Student: The target is a GNAT family N-acetyltransferase from Rhodanobacteraceae.

Target sequence: MTGPADKGLEAADRAGLEAAHVRLLAEARYRASIYLPVMEPGVLDSDAALAELRRLATSGRHARIRILTHDANRAHREGHRLLALVQRLPTAVAIRVPTDETHLHYPSAFTTADDAGAYLFRPVFSRFEAEGSLDAPGQTSRLLAYFDEVWERSEAAWEIRPLGI

Starting nanobody: QVQLQESGGGSVQPGGSLTLSCAASGYTFSTGATGWFRQAPGKENEGVAAIDNALGITTYADSVKGRFTISRDNAKDTVYLRMNSLKPEDTAIYYCASEYMSALRGAIESYWGQGTQVTVSS

Predicted structure:
């Protein structure tokens, strides 16, 4: 996807990926949807990213941040900083874990801002590469349609279960 | 067992075309991701193209943009790489690879085919 240089998002390393997330989230006015199959350290984990998410979550009564991850117990045990936001702001920030076995194999990660706005997509086979746009309503809607499909077949993770037995 | 089987390799002249296929089995193809990689003699593997099978989102190496097209057919559990305007530097063994999230381990798992040779020579 190519557009004006001011609208494109690209990342090729860890610092660039976090900067692209911060830039995306700064554009969010009422909604962010975050699909992170693994909530790994250093992704959406910086002071700057969390500050944008807190701004969004406290921006109004309709603000919503939705997070999908495949293993919330692991994220909790490893201390991922997004979980503190979920715990402190539960009316605006929700986290769910997919229950459908097919969805639990999905390997890509992405974040969208607002319904017809902006996205950042992290393809597989690369750890910190990403591409996206601050103005791509078609692609954003496509990602949101998949996010919503998974979200509707997911359970709340407000109670962290031990891993295994 | 996860299996990936490449086909469609061969020899062509510069400017020619080939289409590679990668047939997958042993996992849920429609939710994984598939990539093509290549290795020329004496070089490391390089990524060529990848597709997110669920969403159909594609990525390409700069060296092949505009010349190669990756696509998938979820009904056949198959990914294709259509290679046009082939150049001698495209000569390599081409590998299909699949990645998906292991729900039990919370980790990306990778599976690789055995490779198919593409040779571009005048």
């Amino acid at each position: 996807m190519t557009g004006p240089a001011d609208k494109g998002l690209e990342a090729a390393d860890r610092a660039g990926l976090e900067a692209a997330h911060v830039r995306l989230l700064a554009e969010a006015r009422y909604r962010a949807s975050i699909y992170l199959p693994v909530m790994e350290p250093g992704v959406l984990d910086s002071d700057a990213a969390l500050a944008e998410l807190r701004r969004l979550a406290t921006s109004g009564r309709h603000a919503r941040i939705r997070i999908l991850t495949h293993d919330a117990n692991r994220a909790h045990r490893e201390g991922h900083r997004l979980l503190a936001l979920v715990q402190r702001l539960p009316t605006a920030v929700a986290i769910r874990v997919p229950t459908d076995e097919t969805h639990l194999h999905y390997p890509s990660a992405f974040t969208t801002a607002d319904d017809a706005g902006a996205y950042l997509f992290r393809p597989v086979f690369s750890r910190f590469e990403a591409e996206g746009s601050l103005d791509a309503p078609g692609q954003t809607s496509r990602l949101l349609a998949y996010f919503d499909e998974v979200w509707e077949r997911s359970e709340a993770a407000w109670e962290i279960r031990p891993l295994g037995i | 067992q996860v299996q990936l089987q490449e086909s469609g390799g061969g020899s062509v002249q510069p400017g020619g075309s080939l289409t590679l296929s990668c047939a997958a089995s042993g996992y849920t193809f429609s939710t994984g991701a598939t990539g093509w990689f290549r290795q020329a003699p004496g070089k490391e593997n390089e990524g060529v193209a990848a597709i997110d099978n669920a969403l159909g989102i594609t990525t390409y190496a700069d060296s092949v943009k505009g010349r190669f097209t990756i696509s998938r057919d979820n009904a056949k559990d198959t990914v294709y790489l259509r290679m046009n305007s082939l150049k001698p530097e495209d000569t390599a063994i081409y590998y299909c690879a699949s990645e998906y999230m292991s729900a039990l381990r919370g980790a990306i798992e990778s599976y690789w085919g055995q490779g198919t040779q593409v040779t571009v020579s005048s």

Tutor: All structures and binding outcomes here are predicted rather than measured.

Student: What does I57S/T59H do to the binder?

Tutor: It ranks lower, so the start remains our reference, the best design so far. In CDR2, Ile57 lies against target Phe121 and Leu143, and Thr59 against target Pro123. The variant cannot be placed reliably, perhaps because that surface needs nonpolar partners.

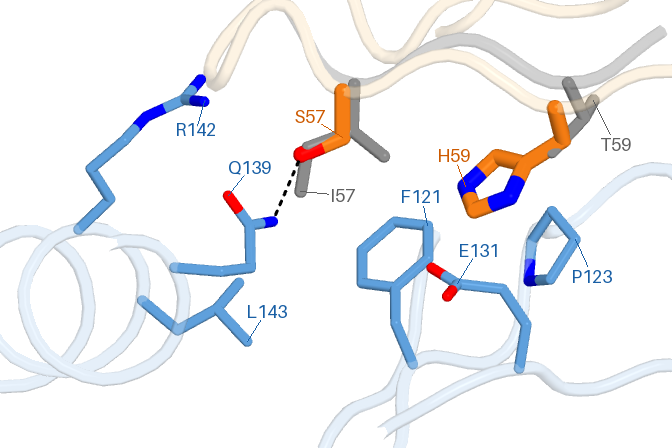
I57S/T59H near target Phe121, Pro123 and Leu143, with old side chains gray, new ones orange and target residues blue. Dashes in these pictures mark polar contacts in a single prediction; the text goes by what most predictions agree on, which may be fewer bonds.

Student: And L55I/E99F/M101Y?

Tutor: Predicted affinity rises sharply, making this the reference. In CDR2, Ile55 keeps target Tyr106 and Tyr146 and adds Phe110, Arg142 and Leu143. In CDR3, Phe99 gives up glutamate's hydrogen bond to the target Phe125 backbone but covers Val124 as well as Phe125. Tyr101 retains target Pro37, Val38 and His105 and adds His70. Broader hydrophobic packing is a plausible cause, though no single substitution can take the credit.

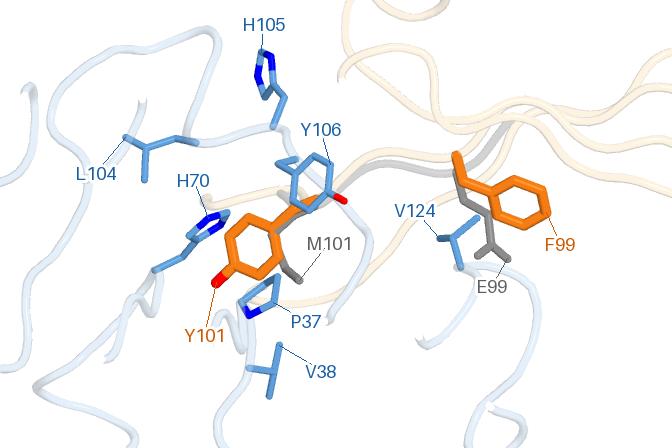
M101Y and E99F beside target Pro37, Val38, His70, His105 and Val124.

Student: What about Y100N/Y101D?

Tutor: It is predicted to bind far worse. Binder position 100 stays marginal. Asp101 hydrogen-bonds to target His70 but loses Pro37 and Val38, nonpolar residues that probably suit a ring better than a carboxylate. Binder Asp52 also loses its hydrogen bond to target Ser108.

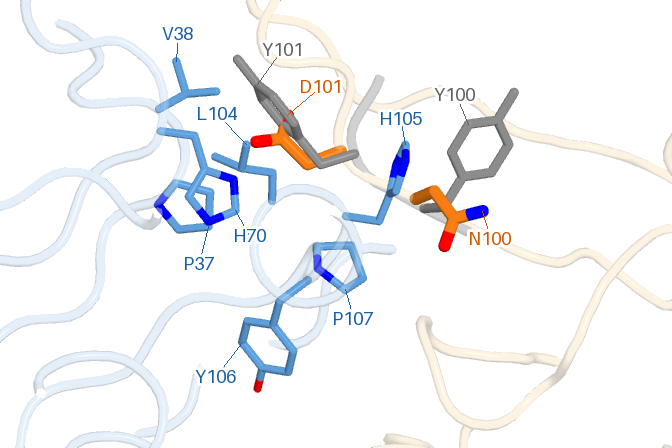
Y100N/Y101D with target Pro37, Val38, His70 and His105.

Student: How does I57L/Y101T/G106I fare?

Tutor: It ranks far lower. Leu57 keeps the same partners, but Thr101, despite new hydrogen bonds, loses target Pro37, Val38 and His70. Replacing Gly106 in CDR3 removes a backbone hydrogen bond to target Arg74. Either loss could matter.

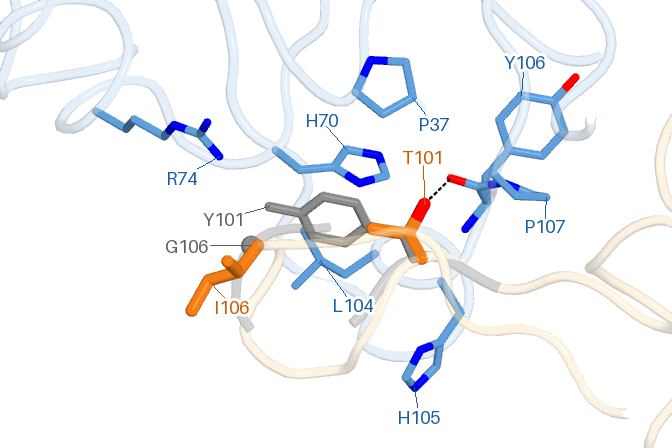
Y101T and G106I near target Pro37, His70, Arg74 and His105.

Student: What happens with T31K/F99M?

Tutor: Predicted affinity is essentially unchanged, and the reference stays. In CDR1, Lys31 loses threonine's contact with target Thr102. Met99 covers target Val124 and Phe125 as phenylalanine does, suggesting that a nonpolar chain can serve there without a ring.

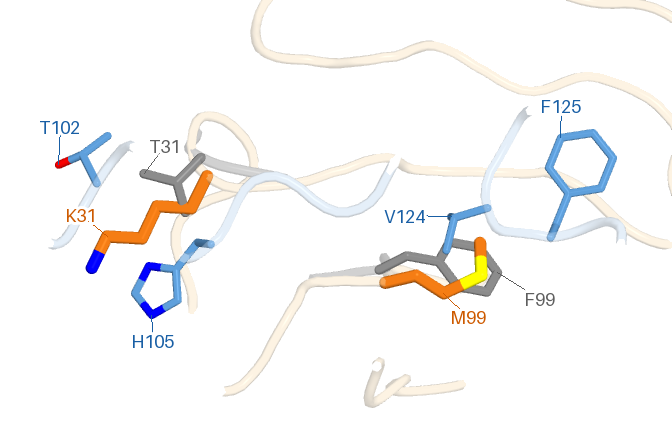
T31K/F99M with target Thr102, Val124 and Phe125.

Student: And I57R/F99Y/Y100F?

Tutor: The modelled interaction gets much weaker, with no dependable binding arrangement. Arginine puts a charge where Ile57 meets target Phe121 and Gln139, and Tyr99 adds a hydroxyl at a nonpolar contact, but neither is tested alone.

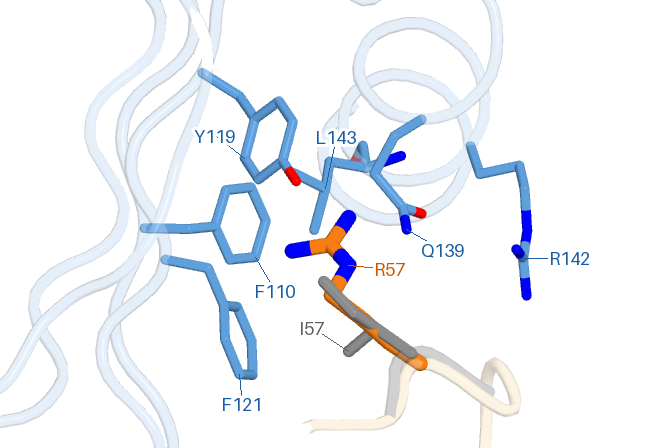
I57R laid onto the reference pose, near target Phe121, Gln139 and Arg142.

Student: What does D52F/Y101H do?

Tutor: Its predicted effect is strongly negative, and its placement is uncertain. In CDR2, phenylalanine cannot reproduce Asp52's hydrogen bonds to target Tyr106 and Ser108, while His101 offers a smaller, more polar ring than tyrosine.

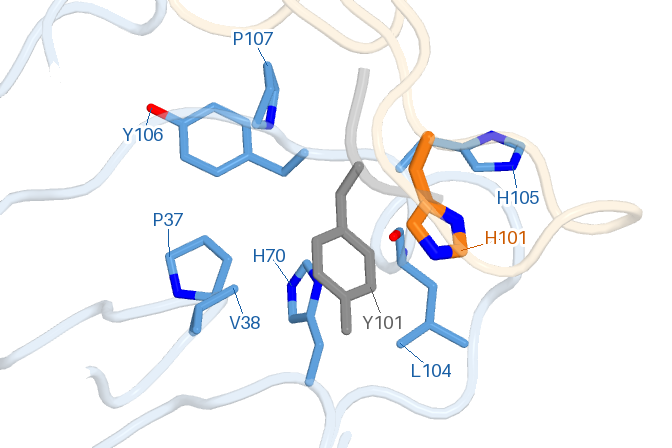
Y101H overlaid on the reference pose, beside target Pro37, Val38 and His70.

Student: What about A54Q alone?

Tutor: It ranks higher and becomes the reference. Like alanine, Gln54 in CDR2 rests against target Tyr106 and Tyr146. Its longer side chain may cover those rings more fully, although it gains no new partner.

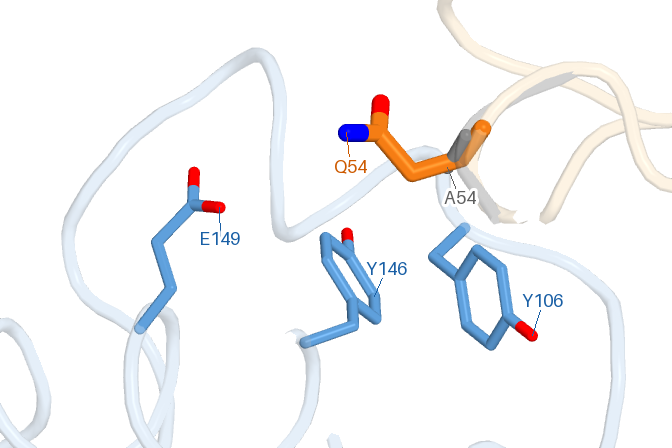
A54Q with target Tyr106, Tyr146 and Glu149.

Student: How does T28S/T31N/Y100M compare?

Tutor: Predicted affinity falls. Binder position 28 has no stable contact either way, Asn31 keeps target Thr102, and Met100 settles against target His105, which tyrosine only grazes. These contacts don't explain the decline.

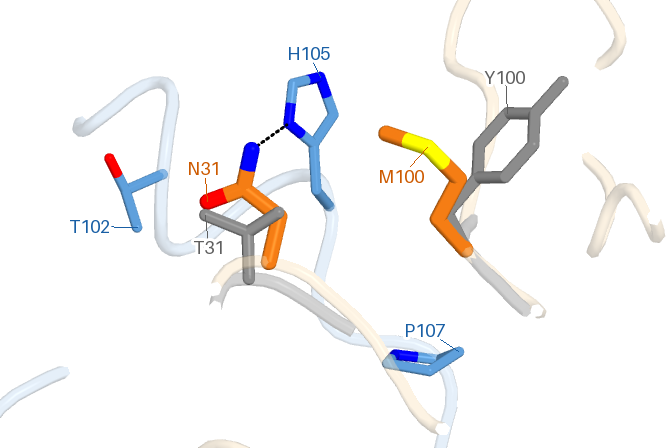
T31N and Y100M near target Thr102, His105 and Pro107.

Student: And T31N/A103P?

Tutor: It ranks about level, so neither substitution is kept. Asn31 loosens its contact with target Thr102, while Pro103 in CDR3 reaches target His105, where alanine has no lasting contact. A loss and a gain may cancel.

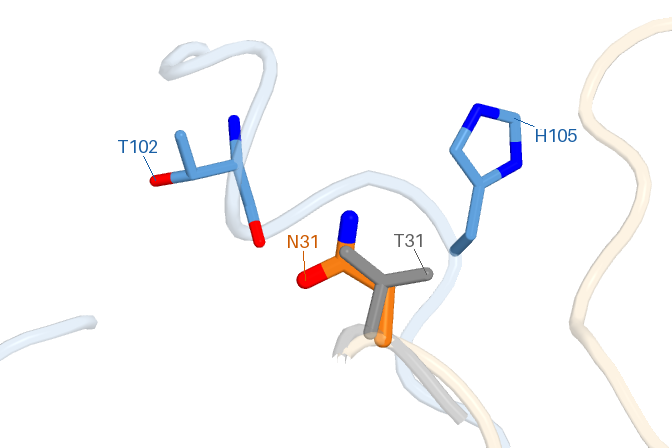
T31N beside target Thr102 and His105.

Student: What comes of T59F/Y100M/Y101N?

Tutor: The variant is predicted to bind much worse. Phe59 trades target Phe125 for Glu131, and Met100 remains peripheral. Asn101 gains hydrogen bonds but leaves target Pro37 and Val38. Binder Phe37 and Ala50 also lose target Phe125, and Gly106 its bond to target Arg74. The added polar contacts apparently cannot compensate.

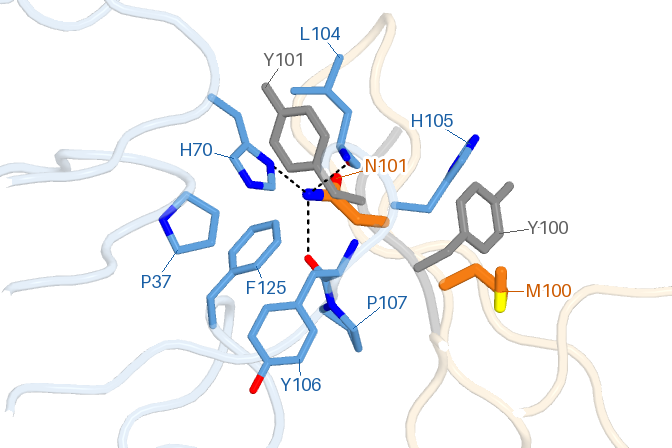
Y101N and Y100M with target Pro37, His70, His105 and Phe125.

Student: What does T31N do by itself?

Tutor: It ranks lower. Both side chains touch target Thr102, so the contacts leave the cause open. The result does suggest that Pro103 offsets a cost in T31N/A103P.

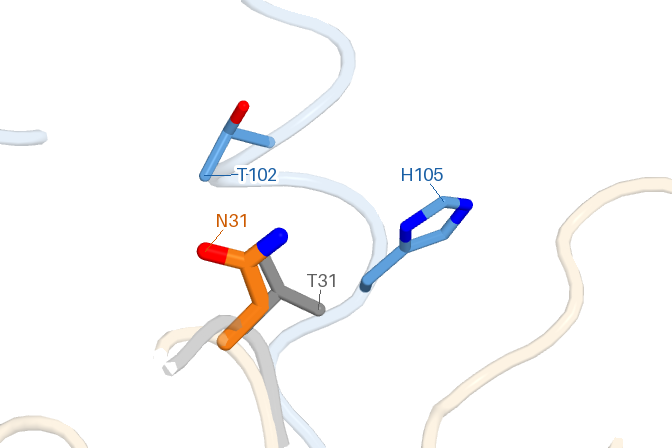
T31N with target Thr102 and His105.

Student: And Y100M by itself?

Tutor: The modelled interaction gets weaker, even though Met100 sits against target His105 and tyrosine merely brushes it. An extra contact need not improve a design.

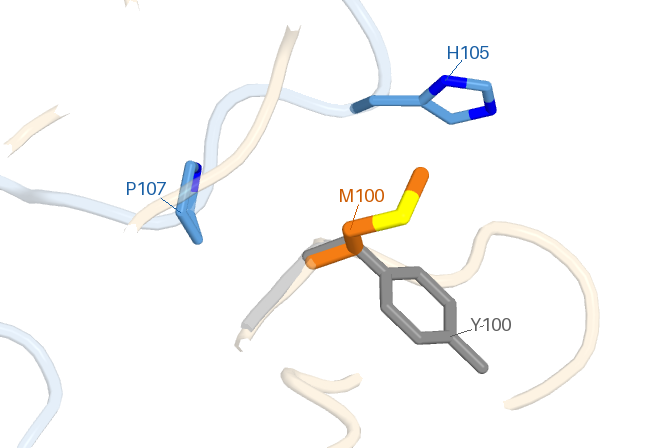
Y100M beside target His105 and Pro107.

Student: How about I55Y/F99R/G106T?

Tutor: Predicted affinity falls steeply, and no reliable complex emerges. Tyrosine may crowd Ile55's niche among target Tyr106, Phe110, Leu143 and Tyr146. Arg99 brings charge to the contact with target Val124, and Thr106 may restrict the backbone that bonds to target Arg74.

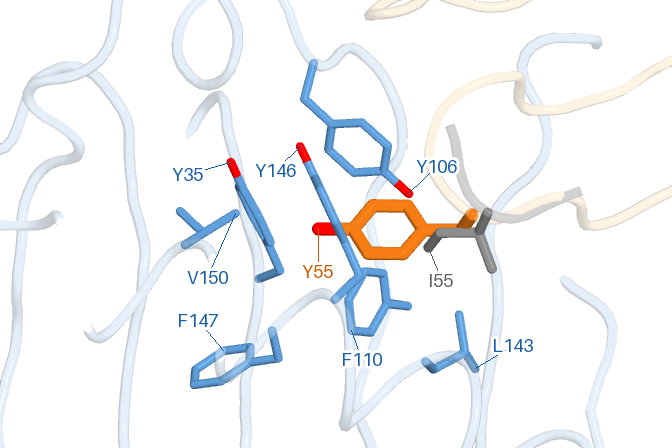
I55Y laid onto the reference pose, among target Tyr106, Phe110, Leu143 and Tyr146.

Student: What happens with T31D/I57D?

Tutor: It ranks far lower and has no trustworthy placement. Carboxylates replace the side chains touching target Thr102 and Phe121. Every variant with a polar or charged residue at binder position 57 loses a reliable fit, suggesting a hydrophobic preference, though each carries other substitutions.

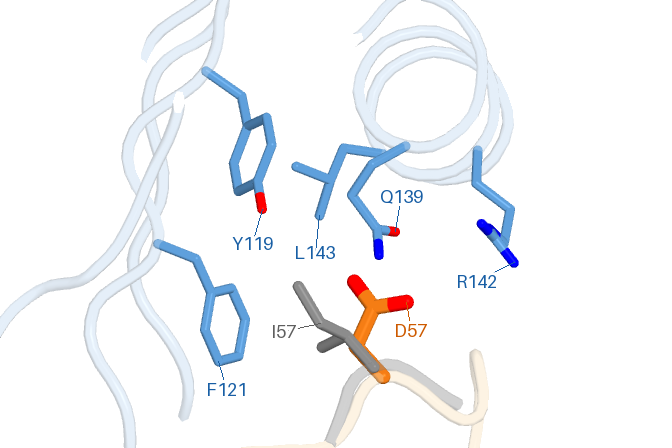
I57D overlaid on the reference pose, near target Phe121, Gln139 and Leu143.

Student: And D52I/Q54L/T59F?

Tutor: The predicted effect is strongly negative. Ile52 still touches target Tyr106 and Phe121 but loses aspartate's hydrogen bonds. Leu54 leaves the target tyrosines for Thr102, Phe59 again swaps target Phe125 for Glu131, and binder Ile55 loses target Leu143. CDR2 seems to need polar anchoring alongside its packing.

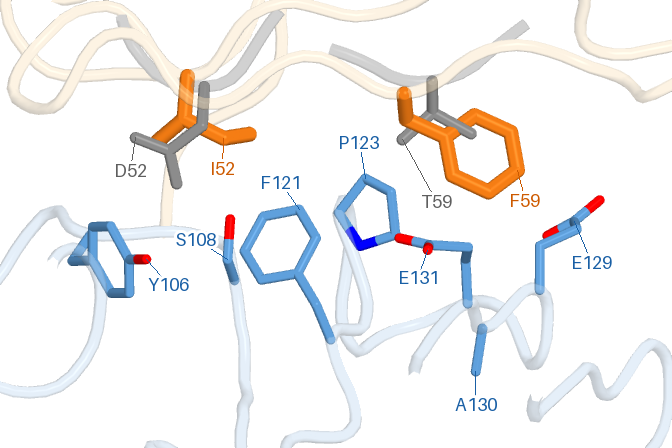
D52I and T59F with target Tyr106, Ser108, Pro123 and Glu131.

Student: What does G32S/Y100M do?

Tutor: It is predicted to bind better and becomes the reference. Ser32 in CDR1, like glycine, only skims target Pro107, while Met100 engages target His105. Binder Tyr101 and Arg105 gain backbone hydrogen bonds to target His105 and Arg74 respectively, and binder Ile108 reaches target Val38. Since Y100M alone ranks lower, Ser32 makes the difference in this pairing, perhaps by adjusting how CDR3 sits.

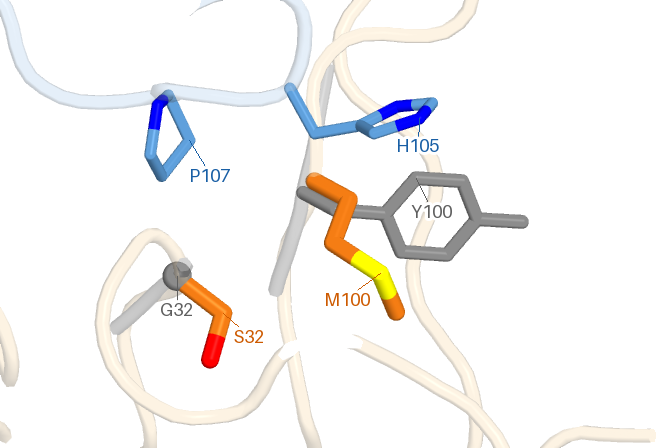
G32S/Y100M near target His105 and Pro107.

Student: What about G106W/I108F?

Tutor: The modelled interaction gets far weaker. Trp106 keeps the bond to target Arg74 and adds Asp71, while Phe108 adds target Pro37 and Val124. However, binder Ala33, Phe37 and Thr59 lose target Val124, Phe125 and Pro123 respectively. The larger rings may lever the binder off that loop.

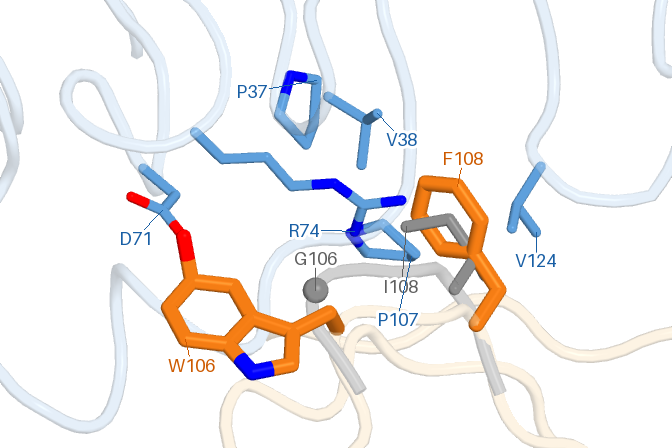
G106W/I108F with target Pro37, Asp71, Arg74 and Val124.

Student: Which design is best overall?

Tutor: The one carrying G32S/A54Q/L55I/E99F/Y100M/M101Y. It ranks far higher than the start, and its interface is confidently predicted.

Final sequence: QVQLQESGGGSVQPGGSLTLSCAASGYTFSTSATGWFRQAPGKENEGVAAIDNQIGITTYADSVKGRFTISRDNAKDTVYLRMNSLKPEDTAIYYCASFMYSALRGAIESYWGQGTQVTVSS

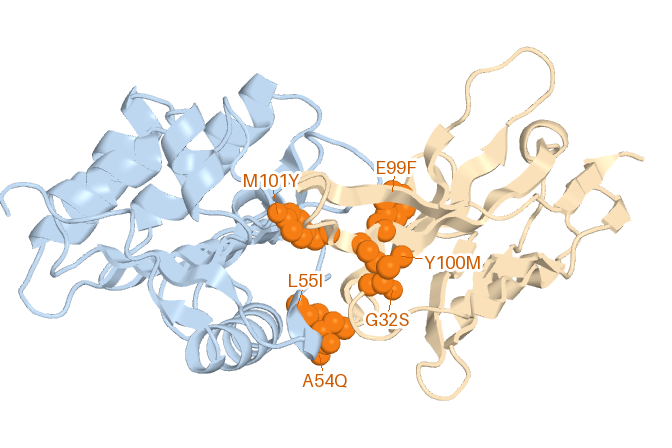
The whole final complex, with the target pale blue, the binder pale orange and side chains that differ from the start as orange spheres.

Student: So what does this target want from a binder?

Tutor: The predictions favor nonpolar cover for the target loop from Pro123 to Phe125, supplied by binder Ala33, framework Phe37, Ala50, Thr59 and a hydrophobic residue at 99, either phenylalanine or possibly methionine. In CDR2, they favor Asp52 hydrogen-bonding to target Tyr106 and Ser108, Gln54 against the target tyrosines, and aliphatic side chains at 55 and 57, facing target Leu143 and Phe121.

In CDR3, they favor Tyr101 spanning target Pro37, Val38 and His70 while its backbone pairs with target His105, along with Gly106 beside target Arg74. Met100 is favored only together with Ser32, and threonine is preferred to asparagine at binder position 31.

The predictions argue against small polar residues at binder position 101, polar or charged ones at 57, hydrophobic replacements for Asp52, and added bulk at 55, 59, 106 or 108, although these warnings all come from combined substitutions.